Client: The target is a tail assembly chaperone protein, or possibly one domain of it, and the binder is a 73-residue miniprotein. Which surface does the binder cover? These are the two chains.
Target: MDKKLLDALAAKAEQRKADKAKAKQFEVGGQMLDFVKIGHTAQLDAYEAFIEASGNVSTSLSIAAQVIYDCCPALQEPALHAALGITDPYDTVWALMSVREVNVLGQQIFAWLELLPEDENAKAEQDPAKN
Starting binder: MSLEKFRGLSRRERRRIAEDYRDFVLAIIDVPEEEGSPEAAEEAAEARRRLRRMARLVREVDPELAEEVFGGR

Here is the predicted structure of the unmutated complex.
Amino acid sequence: MDKKLLDALAAKAEQRKADKAKAKQFEVGGQMLDFVKIGHTAQLDAYEAFIEASGNVSTSLSIAAQVIYDCCPALQEPALHAALGITDPYDTVWALMSVREVNVLGQQIFAWLELLPEDENAKAEQDPAKN
Amino acid sequence: MSLEKFRGLSRRERRRIAEDYRDFVLAIIDVPEEEGSPEAAEEAAEARRRLRRMARLVREVDPELAEEVFGGR
């Protein structure tokens, strides 16, 4: 087996192991922050909310922002909310991230939480216009 | 999801939603045996209850679809 191929397979295995871990780092506002998996019931709530929002981009992005917030303890700090002048905690996400960043990170978090079926992710990569 | 919203969807959209929901819940309850804690068991039981609720909602609107997606549940 070619060493480069072996290294690539080993890196894939480590990436998969990290994705199953209960904590992972993601970038928010230029900073690497710790994210912690929410409980399965909260994950189901988020998935059901995404299903309800089908066809509504604004609602889907709002749900993504909520999941980002709920998984990230640093964003939940009252001192941060006070420093930013935030009364709605989910506005903390919008104060630090663009719409594009929320959409990308939201999808990454959903994959990390295993909220998207593995086959659906593979099909989406090969045929993104799936209906 | 409200019943009225689900009724207003095309059959293709209803199938996609039902199948996605089924697959997500099954991934949760098919967690490997190494996670046999009481907490994991309670979460799986809640996920199964939610799956049954979704199946009943789908059956109310489109019984044939419910049988195709959730058959035996």

Consultant: Mostly a helical stretch of the target from His40 to Glu52, plus a nearby loop around Leu115. That surface mixes greasy residues (Leu44, Ile51, Leu115) with Tyr47 and acidic ones (Asp45, Glu48, Glu52). In the starting pose, the binder's first loop and helix 1 sit near Ile51 and Glu52, helix 2 runs along Tyr47, Leu44 and His40, and helix 3 reaches Asp45, Glu48 and His40. Both the structures and the binding outcomes here come from computation; none of it was measured.

Client: Start with helix 2, where the binder's Ile17 rests against the target's Ile51. Does I17T make this binder a weaker binder of the target?

Consultant: No, a stronger one is predicted, so Thr17 joins the parent sequence. Thr17 only grazes Ile51, and the whole pose shifts. The weaker local contact doesn't explain the gain; the shift may matter more.

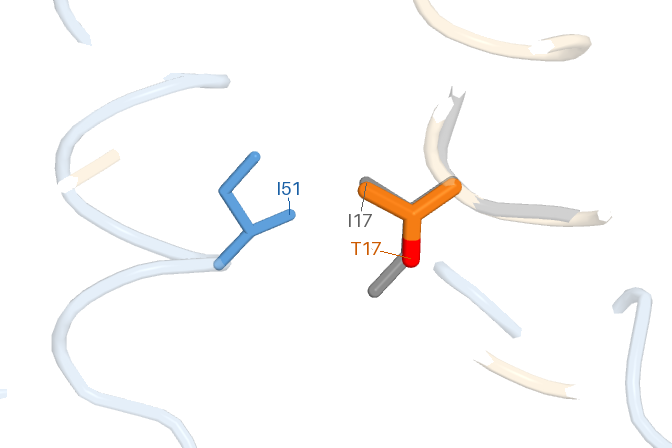
I17T beside the target's Ile51, with the old side chain in gray, the new one in orange and the target in blue. The close-ups each come from a single predicted structure, whose polar contacts are dashed; the discussion ignores those that don't recur across predictions.

Client: On helix 3, the binder's Glu46 makes slight contact with the target's Thr41. I was wondering whether you might tell me if the E46T change makes this binder a weaker binder of the target.

Consultant: Yes, a weaker binder is predicted, and the parent sequence stays as it was. Thr46 makes the same slight contact with Thr41, so the contacts don't account for the loss.

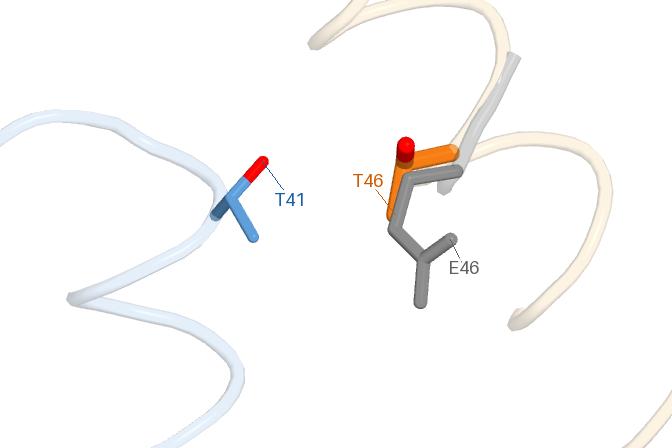
E46T next to the target's Thr41.

Client: Also on helix 3, the binder's Arg50 lies against Leu44 and forms salt bridges with the target's Asp45 and Glu48. Does R50M cost us anything in binding to the target?

Consultant: Yes, a large loss is predicted, and Arg50 stays. The model can't place the Met50 design with confidence. Methionine could still offer a greasy surface to Leu44, but it has no charge to pair with the two acids, which is the likely reason.

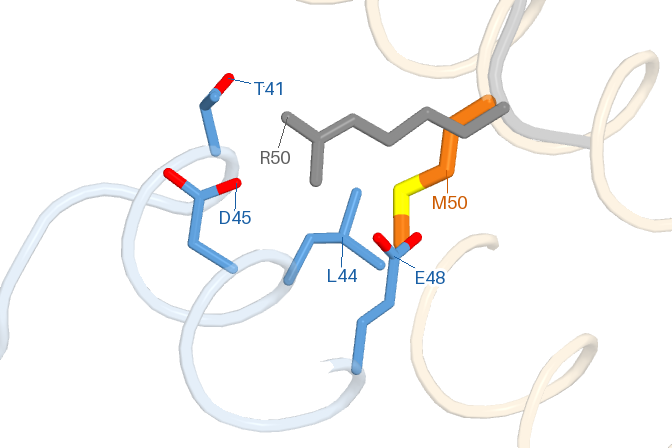
R50M near the target's Thr41, Leu44, Asp45 and Glu48.

Client: Next come two substitutions together. Val25 on helix 2 packs against the target's Leu44, and Glu43 on helix 3 lightly touches Gly39, His40 and Thr41. Describe the binding consequence of the V25W, E43T variant.

Consultant: Decline, and a steep one is predicted. The parent sequence is kept. No reliable pose emerges for either new residue. A bulky tryptophan may not fit where valine did, but with both changes made at once, neither can be blamed.

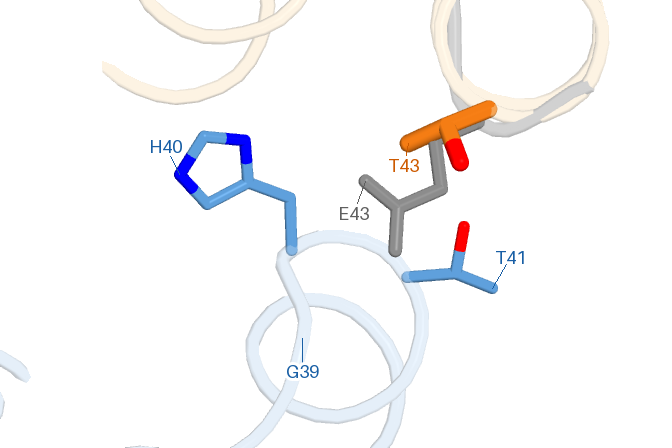
E43T near the target's Gly39, His40 and Thr41.

Client: In the middle of helix 2, the binder's Tyr21 packs on the target's Tyr47 and Glu48 and hydrogen-bonds to Glu48. Good or bad for binding: Y21R?

Consultant: Bad, by a wide margin in the predictions, so Tyr21 remains. The Arg21 design has no dependable pose. Arginine's charge could suit Glu48, but it lacks tyrosine's aromatic ring, and that probably matters more here.

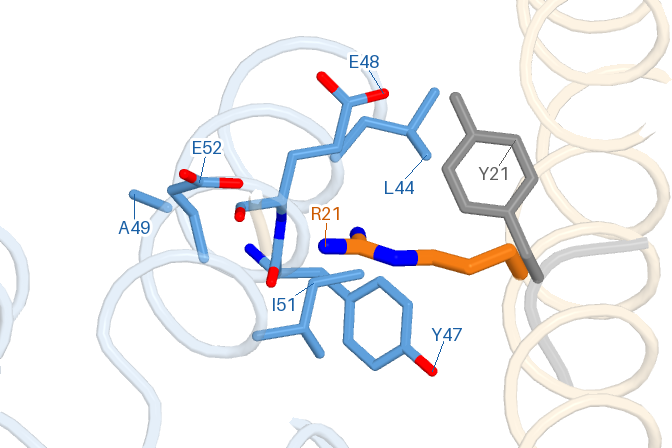
Y21R near target residues including Tyr47, Glu48 and Ile51.

Client: One residue earlier, the binder's Asp20 just brushes the target's Tyr47. If D20R went into the binder, would the complex with the target be more or less stable?

Consultant: Less stable, according to the prediction, and Asp20 stays in the parent sequence. The pose with Arg20 is uncertain. Acidic Asp119 lies nearby on the target and might have been expected to welcome arginine, so the contacts leave this result unexplained.

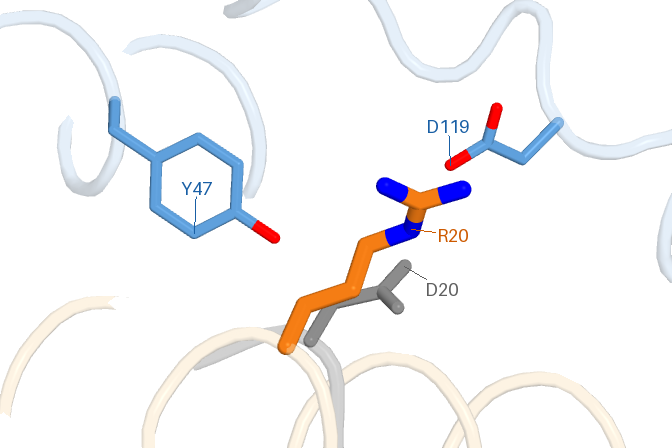
D20R near the target's Tyr47 and Asp119.

Client: Back to Tyr21, with its packing on the target's Tyr47 and Glu48 and its hydrogen bond to Glu48. Does Y21K make this binder a weaker binder of the target?

Consultant: Yes, much weaker in the predictions, and the parent sequence is unchanged. Lys21 can't be placed reliably either. As with arginine, a positive charge near Glu48 doesn't seem to make up for the missing ring.

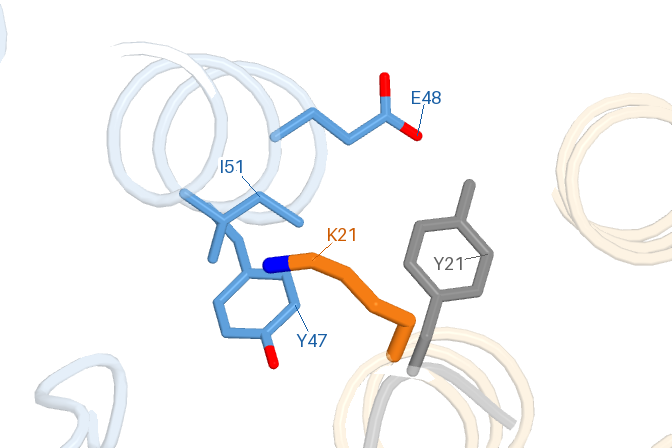
Y21K near the target's Tyr47, Glu48 and Ile51.

Client: At the very start of the chain, the binder's Met1 packs on the target's Ile51. I was wondering whether you might tell me if the M1D change makes this binder a weaker binder of the target.

Consultant: Yes, far weaker by prediction, so Met1 is retained. The model is unsure where Asp1 goes. A small, negatively charged side chain is a poor partner for greasy Ile51, and Glu52 beside it is also negative.

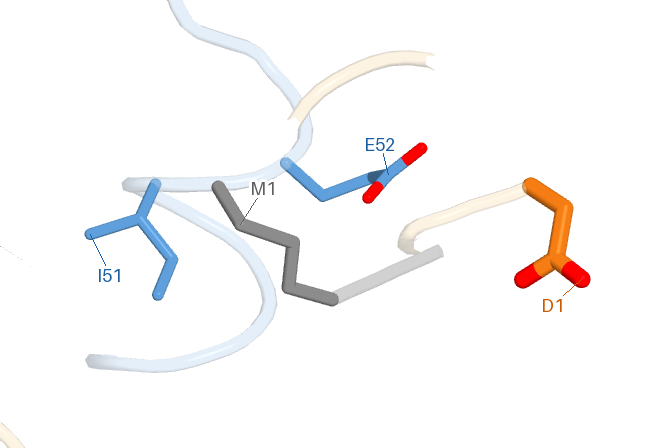
M1D near the target's Ile51 and Glu52.

Client: Now Glu43 on helix 3 by itself, still lightly touching the target's Gly39, His40 and Thr41. Does E43V cost us anything in binding to the target?

Consultant: No cost; binding is predicted to improve, and Val43 enters the parent sequence alongside Thr17. Val43 packs firmly on His40. A nonpolar side chain probably suits that contact better than a charged one that was barely engaged.

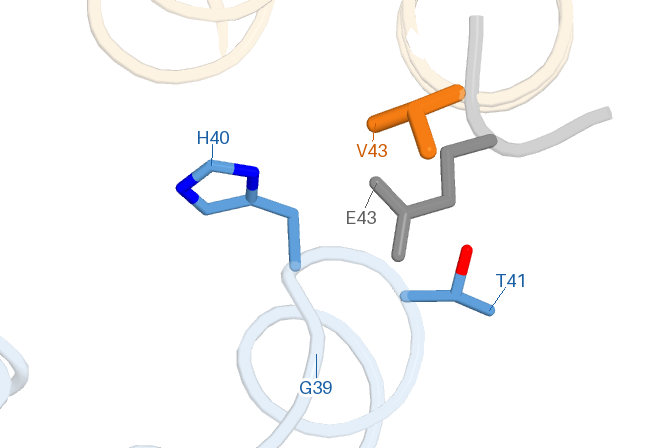
E43V near the target's Gly39, His40 and Thr41.

Client: On helix 1, the binder's Lys5 packs on the target's Glu52 and Ser54, and its side chain hydrogen-bonds to the backbone of Ser54. Describe the binding consequence of the K5P variant.

Consultant: Decline, as predicted, and Lys5 stays. The pose shifts. Pro5 keeps Ser54 through packing and a backbone hydrogen bond, while Met1 gains packing on Glu48 and Thr17 on Ile51. But the contact with Glu52 goes, as does Ser2's hydrogen bond to it. Losing a positive charge beside Glu52 likely outweighs the gains.

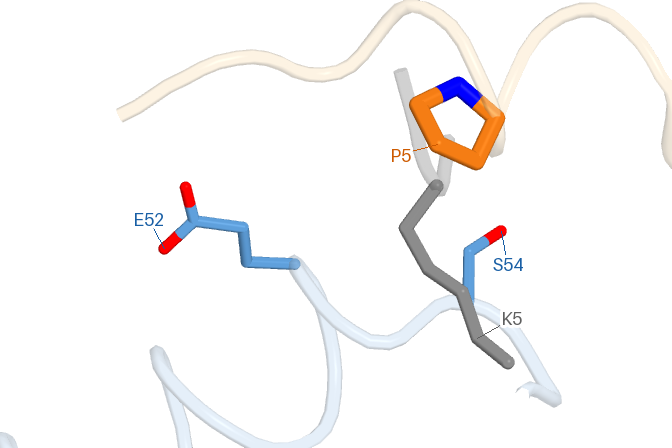
K5P near the target's Glu52 and Ser54.

Client: Further along helix 3, the binder's Arg53 forms a salt bridge with the target's Glu48. Good or bad for binding: R53L?

Consultant: Bad, the predictions say, and the parent sequence keeps Arg53. Leu53 has no lasting contact with the target. An uncharged side chain can't replace the salt bridge, which fits the loss.

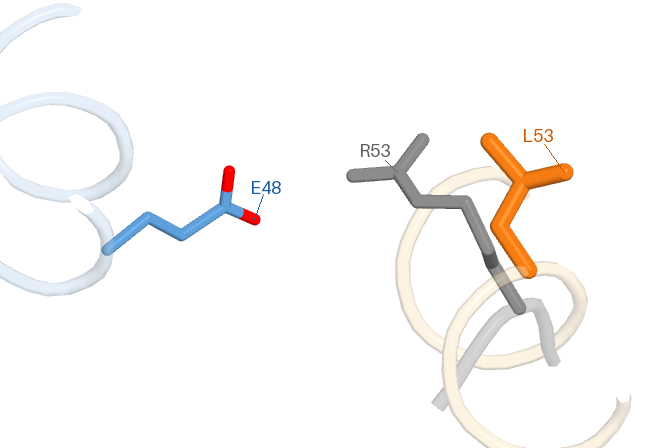
R53L near the target's Glu48.

Client: In the first loop, the binder's Ser2 hydrogen-bonds to the target's Glu52 through both its backbone and its side chain. If S2G went into the binder, would the complex with the target be more or less stable?

Consultant: Less stable, by prediction, so Ser2 stays. Gly2 only skims Glu52, and both hydrogen bonds are gone. Glycine has no side chain with which to make one of them, a plausible part of the loss.

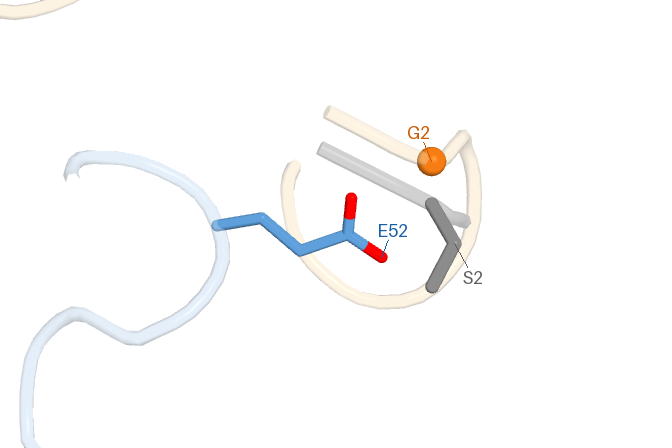
S2G near the target's Glu52.

Client: Tyr21 once more. In the current parent sequence it packs on the target's Tyr47, Glu48 and Ile51 and hydrogen-bonds to Glu48. Does Y21G make this binder a weaker binder of the target?

Consultant: Yes, severely weaker in the predictions, and Tyr21 stays put. The Gly21 design lacks a trustworthy pose. Glycine offers neither ring nor polar group, so everything the tyrosine side chain supplied is probably lost.

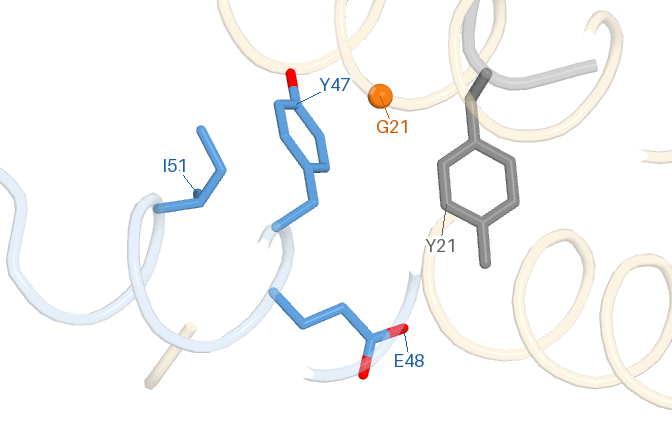
Y21G near the target's Tyr47, Glu48 and Ile51.

Client: Another pair: Met1, packed on the target's Ile51, and Pro32 near the end of helix 2, which makes only faint contact with His40. I was wondering whether you might tell me if the M1K, P32Y change makes this binder a weaker binder of the target.

Consultant: Yes, a much weaker binder is predicted, and the parent sequence keeps both residues. Neither Lys1 nor Tyr32 settles into a confident position. Putting a charge against Ile51 may hurt, but the pair doesn't show which substitution is responsible.

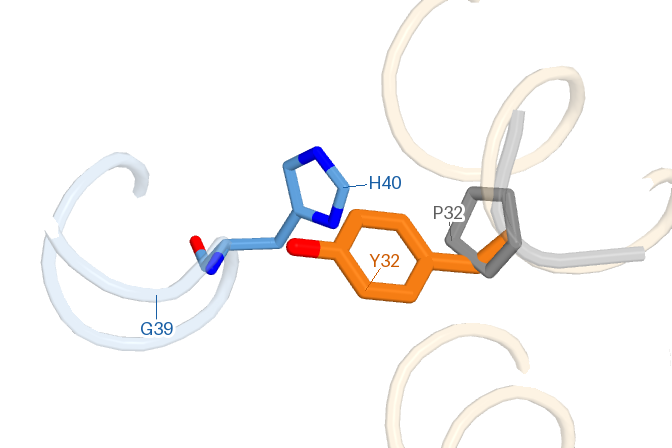
P32Y near the target's Gly39 and His40.

Client: Here's a pair with little contact to lose. Glu35 at the end of helix 2 has no steady contact with the target, and Ala47 on helix 3 slightly touches Leu44. Does E35K, A47R cost us anything in binding to the target?

Consultant: Yes, a heavy loss is predicted, and neither change is kept. Both new residues lack a reliable pose. Long, charged Arg47 might sit badly beside greasy Leu44, but the two effects can't be separated.

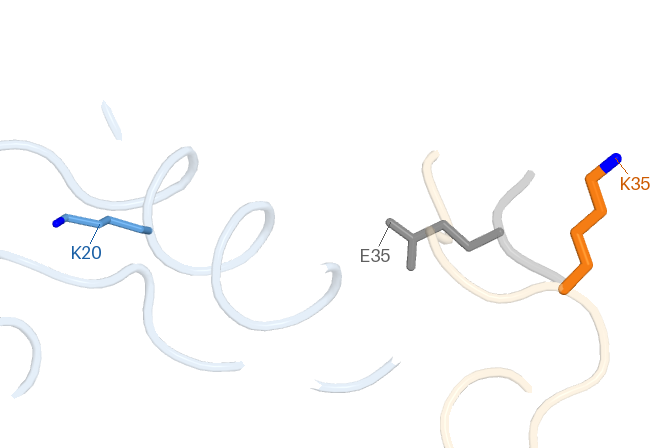
E35K, shown with the target's Lys20.

Client: Two more on helix 2. Phe24 packs on the target's Gln43, Leu44, Tyr47 and Leu115, and Val31 packs on His40. Describe the binding consequence of the F24I, V31E variant.

Consultant: Improvement, in the predictions, and both substitutions join the parent sequence. Ile24 keeps Tyr47 and Leu115 but gives up Gln43 and Leu44, while the binder's Val25 now packs on Leu44. Glu31 sits near the target's Glu114, a like charge that looks unfavorable. The smaller Ile24 may let Val25 in, but the credit belongs to the pair.

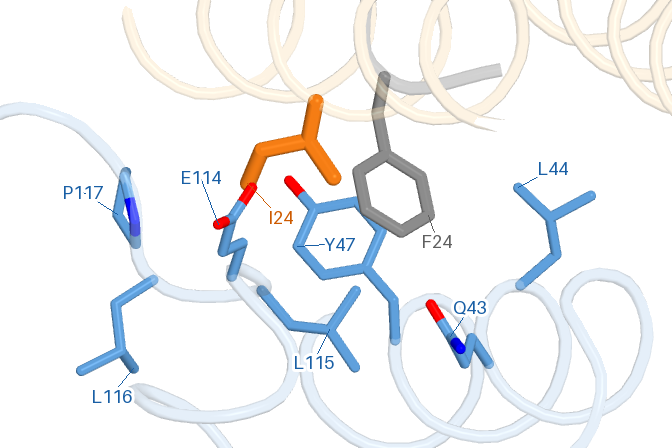
F24I near target residues including Leu44, Tyr47 and Leu115.

Client: Staying there, Ile24 now packs on the target's Tyr47 and Leu115. Good or bad for binding: I24M?

Consultant: Bad, by prediction, and Ile24 stays. Met24 holds Tyr47 and Leu115 and adds Glu114, yet Val25 loses its packing on Leu44. That lost neighboring contact is the likeliest reason, since both side chains are nonpolar.

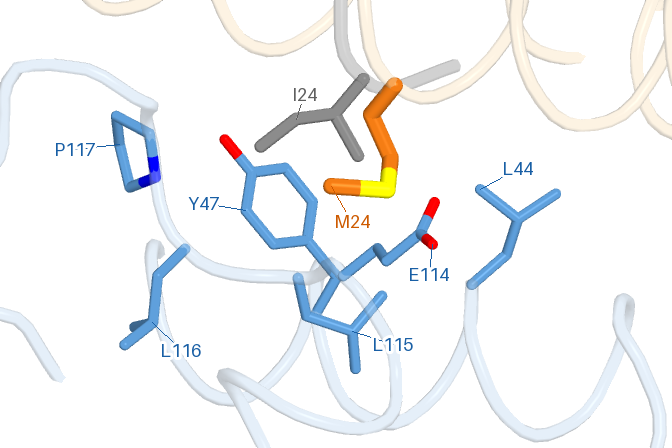
I24M near target residues including Leu44, Tyr47, Glu114 and Leu115.

Client: And Pro32 alone, which has no steady contact with the target in the current parent sequence. If P32L went into the binder, would the complex with the target be more or less stable?

Consultant: More stable, the predictions suggest, so Leu32 is carried forward. It packs on His40, though Val43 gives up its own packing there. The larger nonpolar side chain probably covers His40 better.

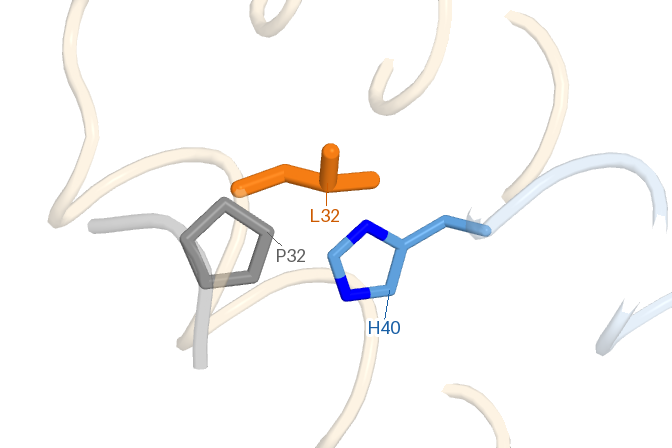
P32L near the target's His40.

Client: So which design comes out best overall?

Consultant: This last one, with I17T, E43V, F24I, V31E and P32L together. It is predicted to bind far better than the starting design, and its modelled interface is confident.
Final binder: MSLEKFRGLSRRERRRTAEDYRDIVLAIIDELEEEGSPEAAEVAAEARRRLRRMARLVREVDPELAEEVFGGR

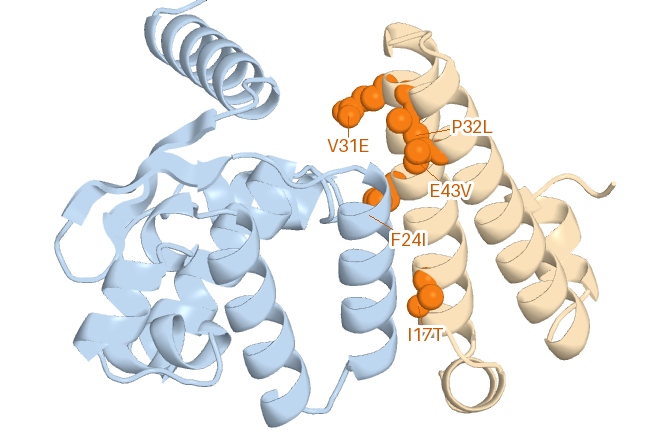
The whole final complex, with the target in pale blue, the binder in pale orange and the changed side chains as orange spheres.

Client: What does this target want from a binder, then?

Consultant: The predictions favor an aromatic residue at binder position 21, against the target's Tyr47 and Glu48; arginine, lysine and glycine all fare far worse there. They favor positive charge facing the target's acids: Arg50 toward Asp45 and Glu48, Arg53 toward Glu48, and Lys5 beside Glu52. Ser2 is worth keeping for its hydrogen bonds to Glu52, and a greasy Met1 for Ile51, where aspartate does badly.

Around His40, nonpolar side chains look helpful: valine at 43 and leucine at 32 each gain on their own. At 24, isoleucine is preferred to methionine, and its advantage over phenylalanine is seen only together with V31E. In the final model Glu31 hydrogen-bonds to His40 but still sits close to Glu114, so its own value is open.

Avoid stripping charge from those arginines or putting a negative charge against Ile51. Treat the paired losses as cautions about the combinations, not verdicts on either residue. The results at 17, 20 and 46 are worth remembering too, because the visible contacts don't explain them. Whether any of these designs really binds is still unknown.